Engineer: What is the target, and where does the binder sit?

Analyst: It is a K Homology domain-containing protein from Nocardia puris, possibly just one domain of it. The binder, a nanobody, is modelled across several strands and their neighboring loops. Structures and outcomes here are all model predictions, so experiments might show different effects on binding.

Engineer: The target sequence is: MAERRSSATETVTIGTTIYTVAMSTFVATLTGPRGATYTAVENIRSGTWSVITGSGRPLTVGGRVVRMRRHGNQFEVLGPAGPHSR

The starting nanobody is: EVQLLESGGGLVQPGGSLRLSCAASGRTSGIYAMGWFRQAPGKGREFVATIRWRDGSTYYGDSVKGRFTISRDNSKNTAYLQMNSLRAEDTAVYYCAAIANSSGDRDNDDFYIYWGQGTQVTVSS

Here is the predicted structure of the unmutated complex.
Amino acid sequence: MAERRSSATETVTIGTTIYTVAMSTFVATLTGPRGATYTAVENIRSGTWSVITGSGRPLTVGGRVVRMRRHGNQFEVLGPAGPHSR
Amino acid sequence: EVQLLESGGGLVQPGGSLRLSCAASGRTSGIYAMGWFRQAPGKGREFVATIRWRDGSTYYGDSVKGRFTISRDNSKNTAYLQMNSLRAEDTAVYYCAAIANSSGDRDNDDFYIYWGQGTQVTVSS
């Protein structure tokens, strides 16, 4: 069957920054408010997504590497505490 | 560590074709995907195409879909970008990228991008 491809403008908030998301099957482009472009990649080992900055290094917030989980065409940022962690 | 050797750029007229190559060497066993990004003068870097190494799955940026084809040769650790129907808007420095996990440690399972030196592509009438 034809794959449903999201073409709607998606966003994800990482730390305090809102990124515009262009998503594919295993790669997404995250564009920040100043135009910086980061690459999100599905990590098949963990089933989560890593975010890689333009320098090629993992994105960090508060000194911790950012991780995300995909839910359909949206991302949930897991971070060190996750959105629902106490 | 992954080293990338790029070739295939140049000057071409609109409607023409070019083929870029990117050969990976070094710690290639950790390569997850390879692809290209491009950066035009005065613009940010734009995703072009990627191919996942394990299964050959491909993805293309909207601006090149239908005109560019990414492929690979497993025996040479090499990715290729066939660029057809080139337009002036495709003028940019094209950077090969290898997305790799350089760590076998479960606690350090992060991906990095290793960049090629960049190859100029100029589409001019």

Numbering is sequential along each chain, with no antibody scheme. What touches what?

Analyst: CDR1 meets target Val41 and Glu42, while CDR2 gathers mostly around target Phe26. CDR3 spreads over target Val41, Asn43, Ile52 and the loop from Gly56 to Pro58. Each variant is compared with its parent, the best design so far.

Engineer: What does threonine 50 to valine do in CDR2?

Analyst: Computed binding goes up, and this variant becomes the parent. Thr50 packs against target Phe26 and Val27, whereas Val50 keeps only Phe26. Swapping a hydroxyl for a methyl probably suits that greasy aromatic neighbor.

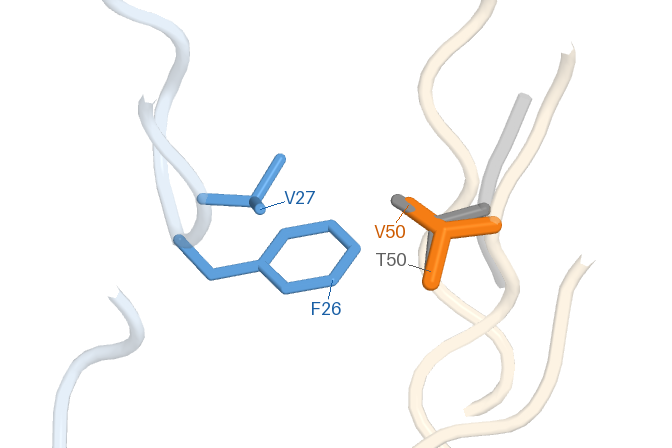
Threonine 50 to valine beside target Phe26 and Val27, with the old side chain gray, the new one orange and target residues blue. Throughout, dashed lines are the polar contacts of just the one model drawn; some don't hold up in repeat predictions, and the text doesn't count them.

Engineer: In CDR3, how about aspartate 109 to histidine, aspartate 110 to tyrosine and tyrosine 112 to threonine together?

Analyst: The variant underperforms in silico. In the parent, Asp109 hydrogen-bonds to target Asn43, Ser46, Thr48 and Ser50, and histidine loses that network. Position 110 trades target Pro58 for Val65, while Thr112 gives up tyrosine's packing on target Arg57 and Pro58. Any of these could contribute.

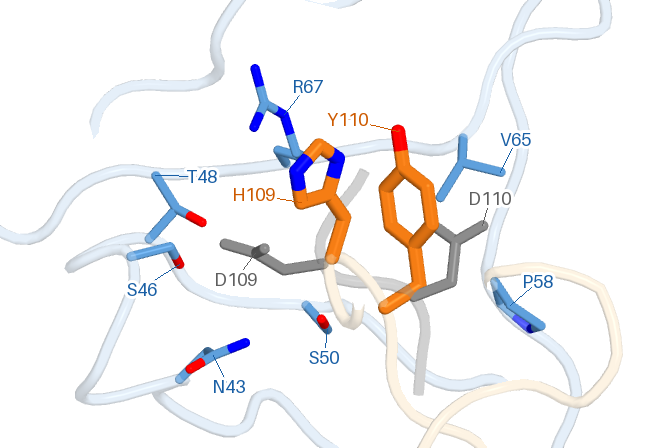
Aspartate 109 to histidine and aspartate 110 to tyrosine, near target Asn43, Ser50, Pro58 and Val65.

Engineer: And aspartate 109 to serine with tyrosine 112 to isoleucine?

Analyst: Predicted affinity decreases. Ser109 retains only the backbone hydrogen bond to target Ser50. Ile112 rests on target Gly56 and Pro58 but no longer on Arg57. Both side chains are shorter, and their effects cannot be separated.

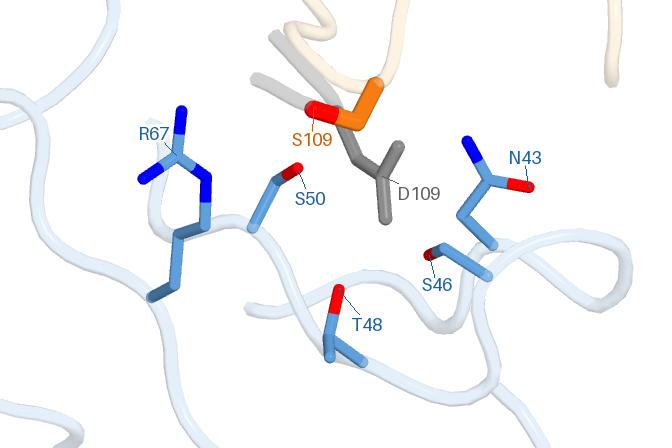
Aspartate 109 to serine, with target Asn43, Ser46, Thr48 and Ser50.

Engineer: What about asparagine 101 to phenylalanine, also in CDR3?

Analyst: Computed binding is about the same, so the parent stays. Asn101 has no steady contact, and the ring merely grazes target Asn43 and Arg45. Binder Asp109 also stops packing on Asn43.

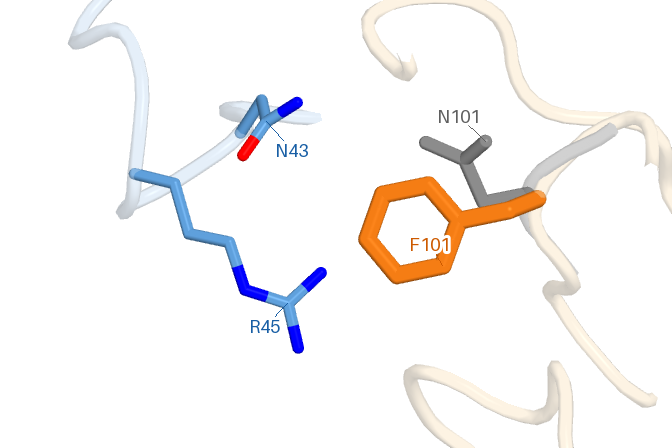
Asparagine 101 to phenylalanine, near target Asn43 and Arg45.

Engineer: How does tyrosine 112 to asparagine fare alone?

Analyst: It is expected to hurt. The ring's contact with target Arg57 and Pro58 disappears, and asparagine finds no lasting partner. The pose shifts, and binder Asp109 loses its hydrogen bond to target Asn43. A short amide seems a poor substitute for that broad surface.

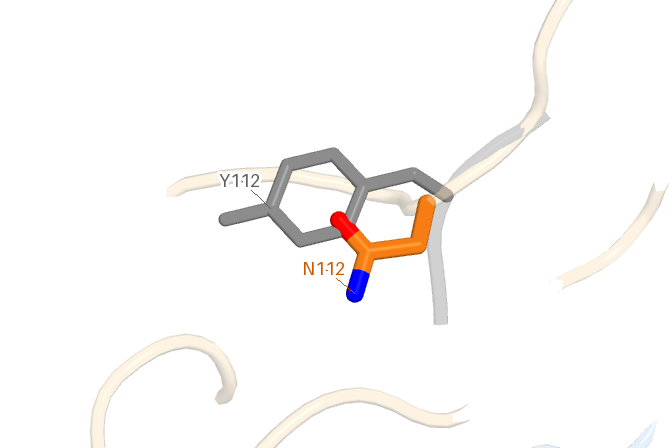
Tyrosine 112 to asparagine, with the old binder overlaid on the new pose and no target residue near enough to draw.

Engineer: And tyrosine 112 to glutamine?

Analyst: That variant is less likely to bind, by the model. Although longer than asparagine, glutamine only brushes target Ile52, Gly56 and Arg57. This position appears to need a side chain that can lie along Arg57.

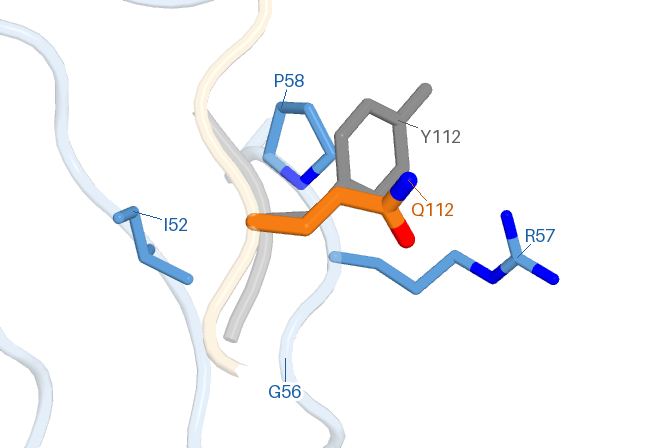
Tyrosine 112 to glutamine, among target Ile52, Gly56, Arg57 and Pro58.

Engineer: Next door, what does isoleucine 113 to tyrosine do?

Analyst: Predicted affinity decreases sharply. Ile113 packs on target Ile52 and forms a backbone-to-backbone hydrogen bond with target Gly56. Tyrosine contacts target Thr39 and Ile52, but that bond vanishes and the pose shifts, also breaking binder Tyr32's bond to target Glu42. The ring may be too bulky to let the backbones meet.

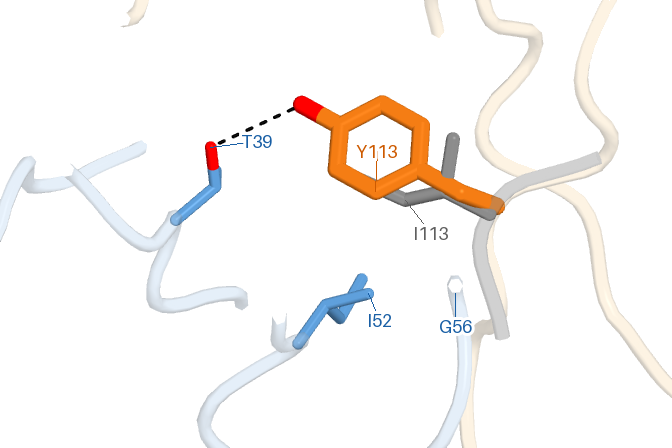
Isoleucine 113 to tyrosine, with target Thr39, Ile52 and Gly56.

Engineer: Suppose we combine valine 50 to asparagine, aspartate 107 to threonine and isoleucine 113 to methionine?

Analyst: Computed binding goes down. Asn50 still meets target Phe26, though with a polar group, and position 107 in CDR3 remains marginal. Met113 preserves the bond to target Gly56 but packs on Thr39 instead of Ile52. Poorer nonpolar matching is plausible, but no edit is isolated.

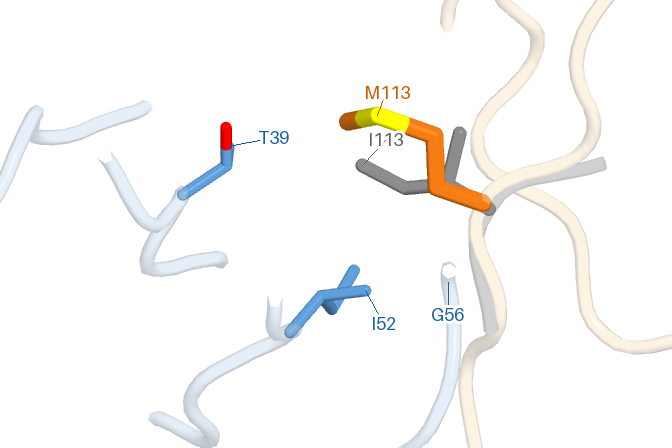
Isoleucine 113 to methionine, with target Thr39, Ile52 and Gly56.

Engineer: What happens with isoleucine 99 to serine, at the start of CDR3?

Analyst: The variant is far less likely to bind, by the model. Ile99 sits against target Val41, and with serine the complex can no longer be placed with confidence. That suggests an important hydrophobic contact, though isoleucine might also support the loop's shape.

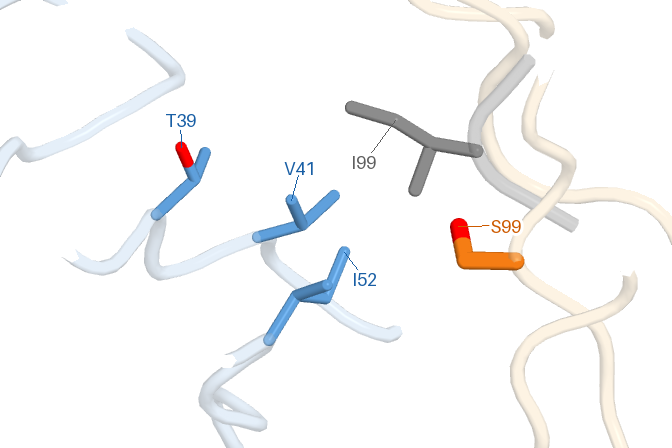
Isoleucine 99 to serine, with target Thr39, Val41 and Ile52.

Engineer: And aspartate 109 to glutamine?

Analyst: Predicted affinity is essentially unchanged, and the edit is not kept. Glutamine still packs on and hydrogen-bonds to target Asn43, while the bonds to Ser46, Thr48 and Ser50 go. Those bonds and the negative charge therefore look dispensable.

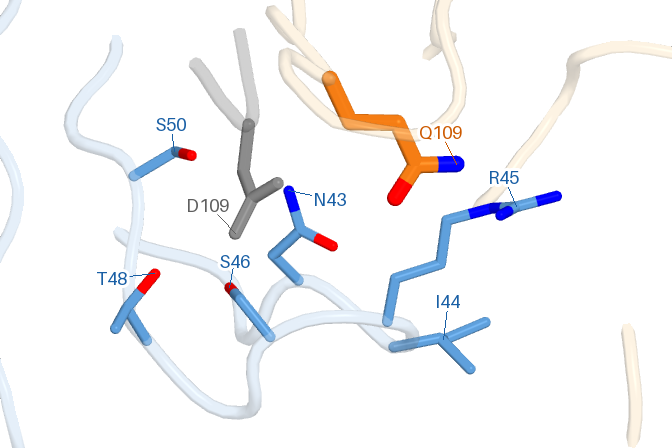
Aspartate 109 to glutamine, near target Asn43, Ser46, Thr48 and Ser50.

Engineer: How about asparagine 101 to tyrosine with isoleucine 113 to serine?

Analyst: This pair underperforms in silico by a wide margin. Tyr101 makes only a glancing contact with target Asn43. Ser113 keeps the backbone bond to target Gly56 but loses the packing on Ile52. I suspect that lost packing, although the tyrosine could share responsibility.

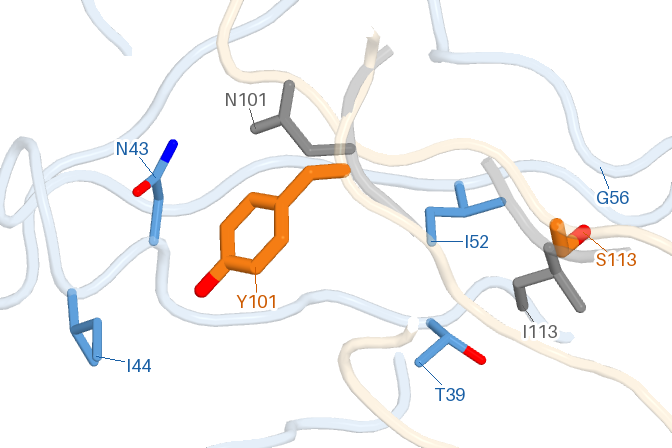
Asparagine 101 to tyrosine and isoleucine 113 to serine, near target Asn43, Ile52 and Gly56.

Engineer: Within CDR3, what about arginine 106 to lysine, phenylalanine 111 to valine and tyrosine 112 to arginine?

Analyst: The variant outperforms its parent in silico and replaces it. Position 106 has no steady contact either way. Val111 keeps phenylalanine's contacts with target Val41, Asn43 and Ser50, but not Ile52. Arg112 leaves target Pro58 yet packs on Arg57 despite their like charges, which arginines can do by stacking their flat ends. Elsewhere, binder Tyr32 moves from target Val41 to Ile44, and framework Phe37 gains target Thr39. The benefit belongs to the combination.

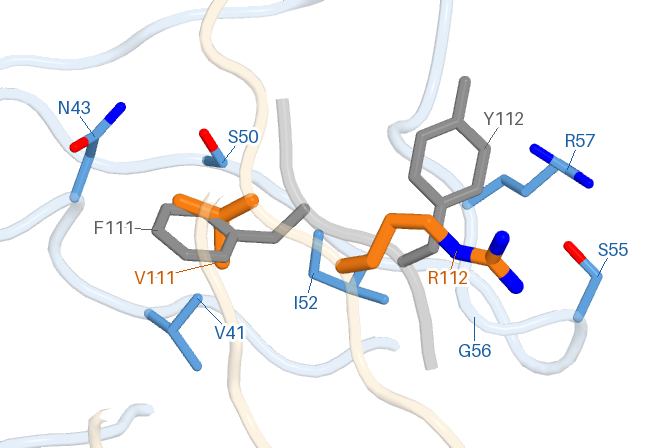
Phenylalanine 111 to valine and tyrosine 112 to arginine, near target Val41, Asn43, Ile52 and Arg57.

Engineer: On that parent, what about asparagine 101 to phenylalanine with aspartate 110 to glutamine?

Analyst: Predicted affinity increases, so both edits carry forward. In this background, Asn101 hydrogen-bonds to target Asn43 and packs on Arg45, and the ring instead covers Asn43, Ile44 and Arg45. Gln110 gives up a salt bridge with target Arg67 and touches the target only lightly. Binder Arg112 gains a hydrogen bond to the backbone of target Gly56. Phenylalanine was neutral earlier, so its value may depend on the surrounding loop.

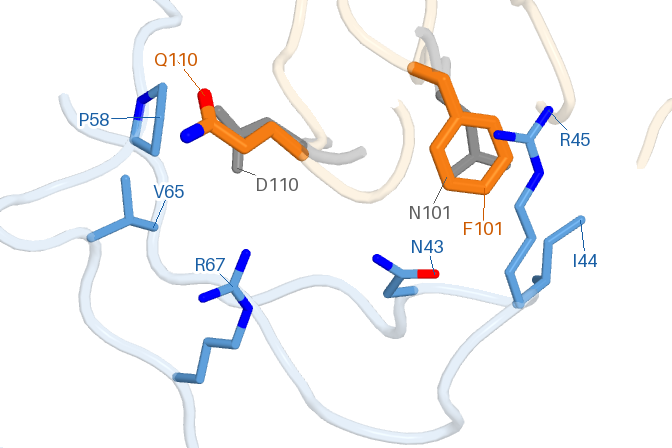
Asparagine 101 to phenylalanine and aspartate 110 to glutamine, near target Asn43, Ile44, Arg45 and Arg67.

Engineer: What does phenylalanine 101 to serine do from there?

Analyst: It is expected to hurt. Serine hydrogen-bonds to target Arg45 but loses the ring's packing across Asn43, Ile44 and Arg45. Binder Arg112's bond to target Gly56 goes too. Binder Val111 gains contacts, apparently without compensating, which supports a role for the ring in this parent.

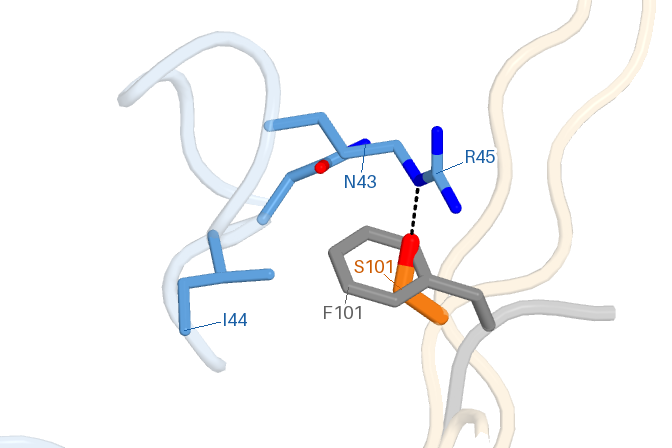
Phenylalanine 101 to serine, beside target Asn43, Ile44 and Arg45.

Engineer: And tyrosine 32 to valine in CDR1?

Analyst: Computed binding goes down steeply. Tyr32 hydrogen-bonds to the backbone of target Glu42 and packs on Ile44. Valine loses the bond and scarcely reaches Ile44. Tyrosine's length and hydroxyl probably both matter.

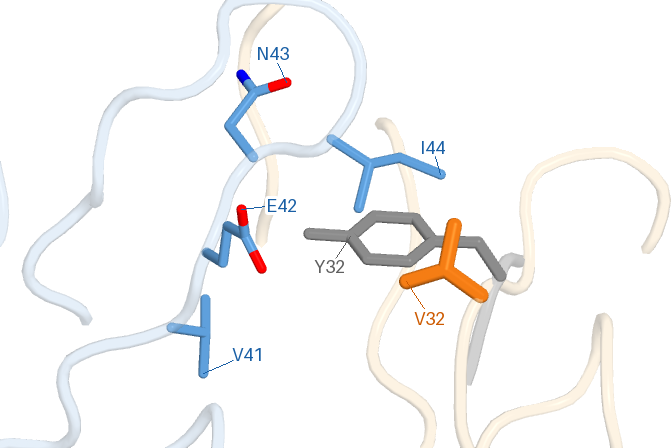
Tyrosine 32 to valine, with target Val41, Glu42, Asn43 and Ile44.

Engineer: What about aspartate 107 to asparagine?

Analyst: It makes no clear difference in silico, so aspartate stays. Neither side chain holds a steady target contact, which likely explains why removing the charge matters so little.

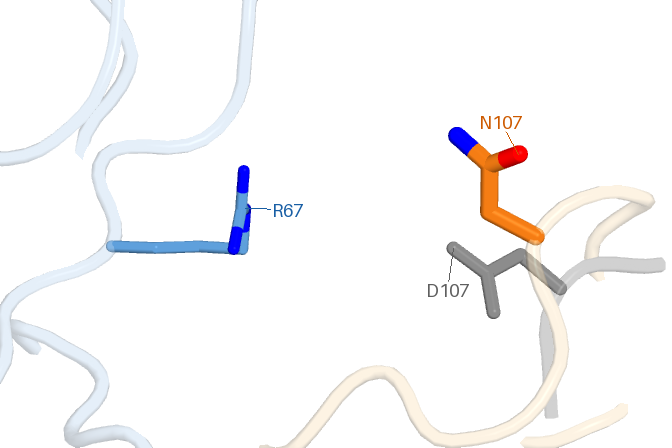
Aspartate 107 to asparagine, with target Arg67.

Engineer: And tyrosine 59 to phenylalanine in CDR2?

Analyst: Predicted affinity holds about level, and the parent is retained. Both rings pack on target Thr25 and Phe26, so the hydroxyl seems unnecessary.

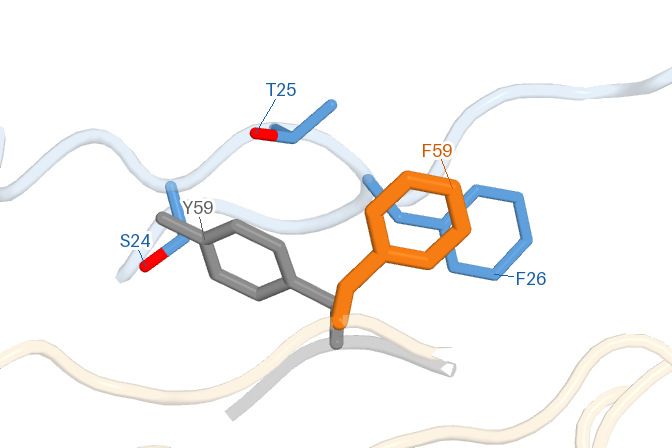
Tyrosine 59 to phenylalanine, beside target Ser24, Thr25 and Phe26.

Engineer: Which design is best overall?

Analyst: The one carrying threonine 50 to valine, asparagine 101 to phenylalanine, arginine 106 to lysine, aspartate 110 to glutamine, phenylalanine 111 to valine and tyrosine 112 to arginine. It far outperforms the start in silico, though its modelled interface is only moderately confident.

Its sequence is: EVQLLESGGGLVQPGGSLRLSCAASGRTSGIYAMGWFRQAPGKGREFVAVIRWRDGSTYYGDSVKGRFTISRDNSKNTAYLQMNSLRAEDTAVYYCAAIAFSSGDKDNDQVRIYWGQGTQVTVSS

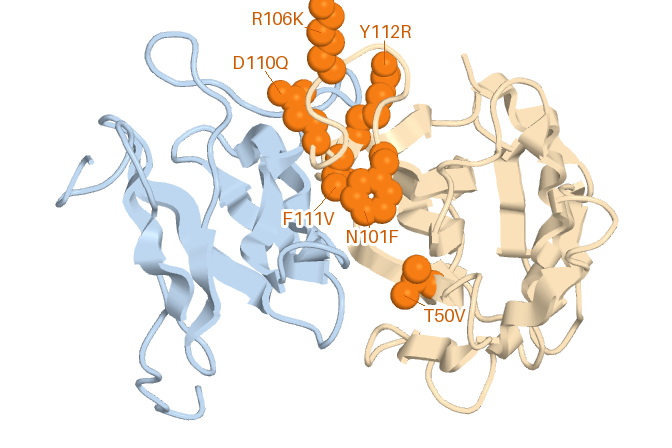
The whole final complex, with the target pale blue, the binder pale orange and side chains that differ from the start as orange spheres.

Engineer: So what does this target want from a binder?

Analyst: The predictions favor close packing, backed by hydrogen bonds to the target's backbone. The strongest evidence is for binder Tyr32 at target Glu42 and Ile44, binder Ile99 on target Val41, and binder Ile113 on target Ile52 with its backbone paired to Gly56. Around target Phe26, they favor valine at binder position 50 and accept either tyrosine or phenylalanine at 59.

In the final CDR3, they favor phenylalanine at 101 over target Asn43 to Arg45. Position 112 suits a large side chain lying along target Arg57, such as tyrosine or, with its accompanying edits, arginine. Position 109 accepts aspartate or glutamine bonded to target Asn43, and negative charge looks optional at 107 and 110.

The predictions argue against shrinking binder positions 32, 99 or the final ring at 101, placing amides at 112, and putting tyrosine at 113.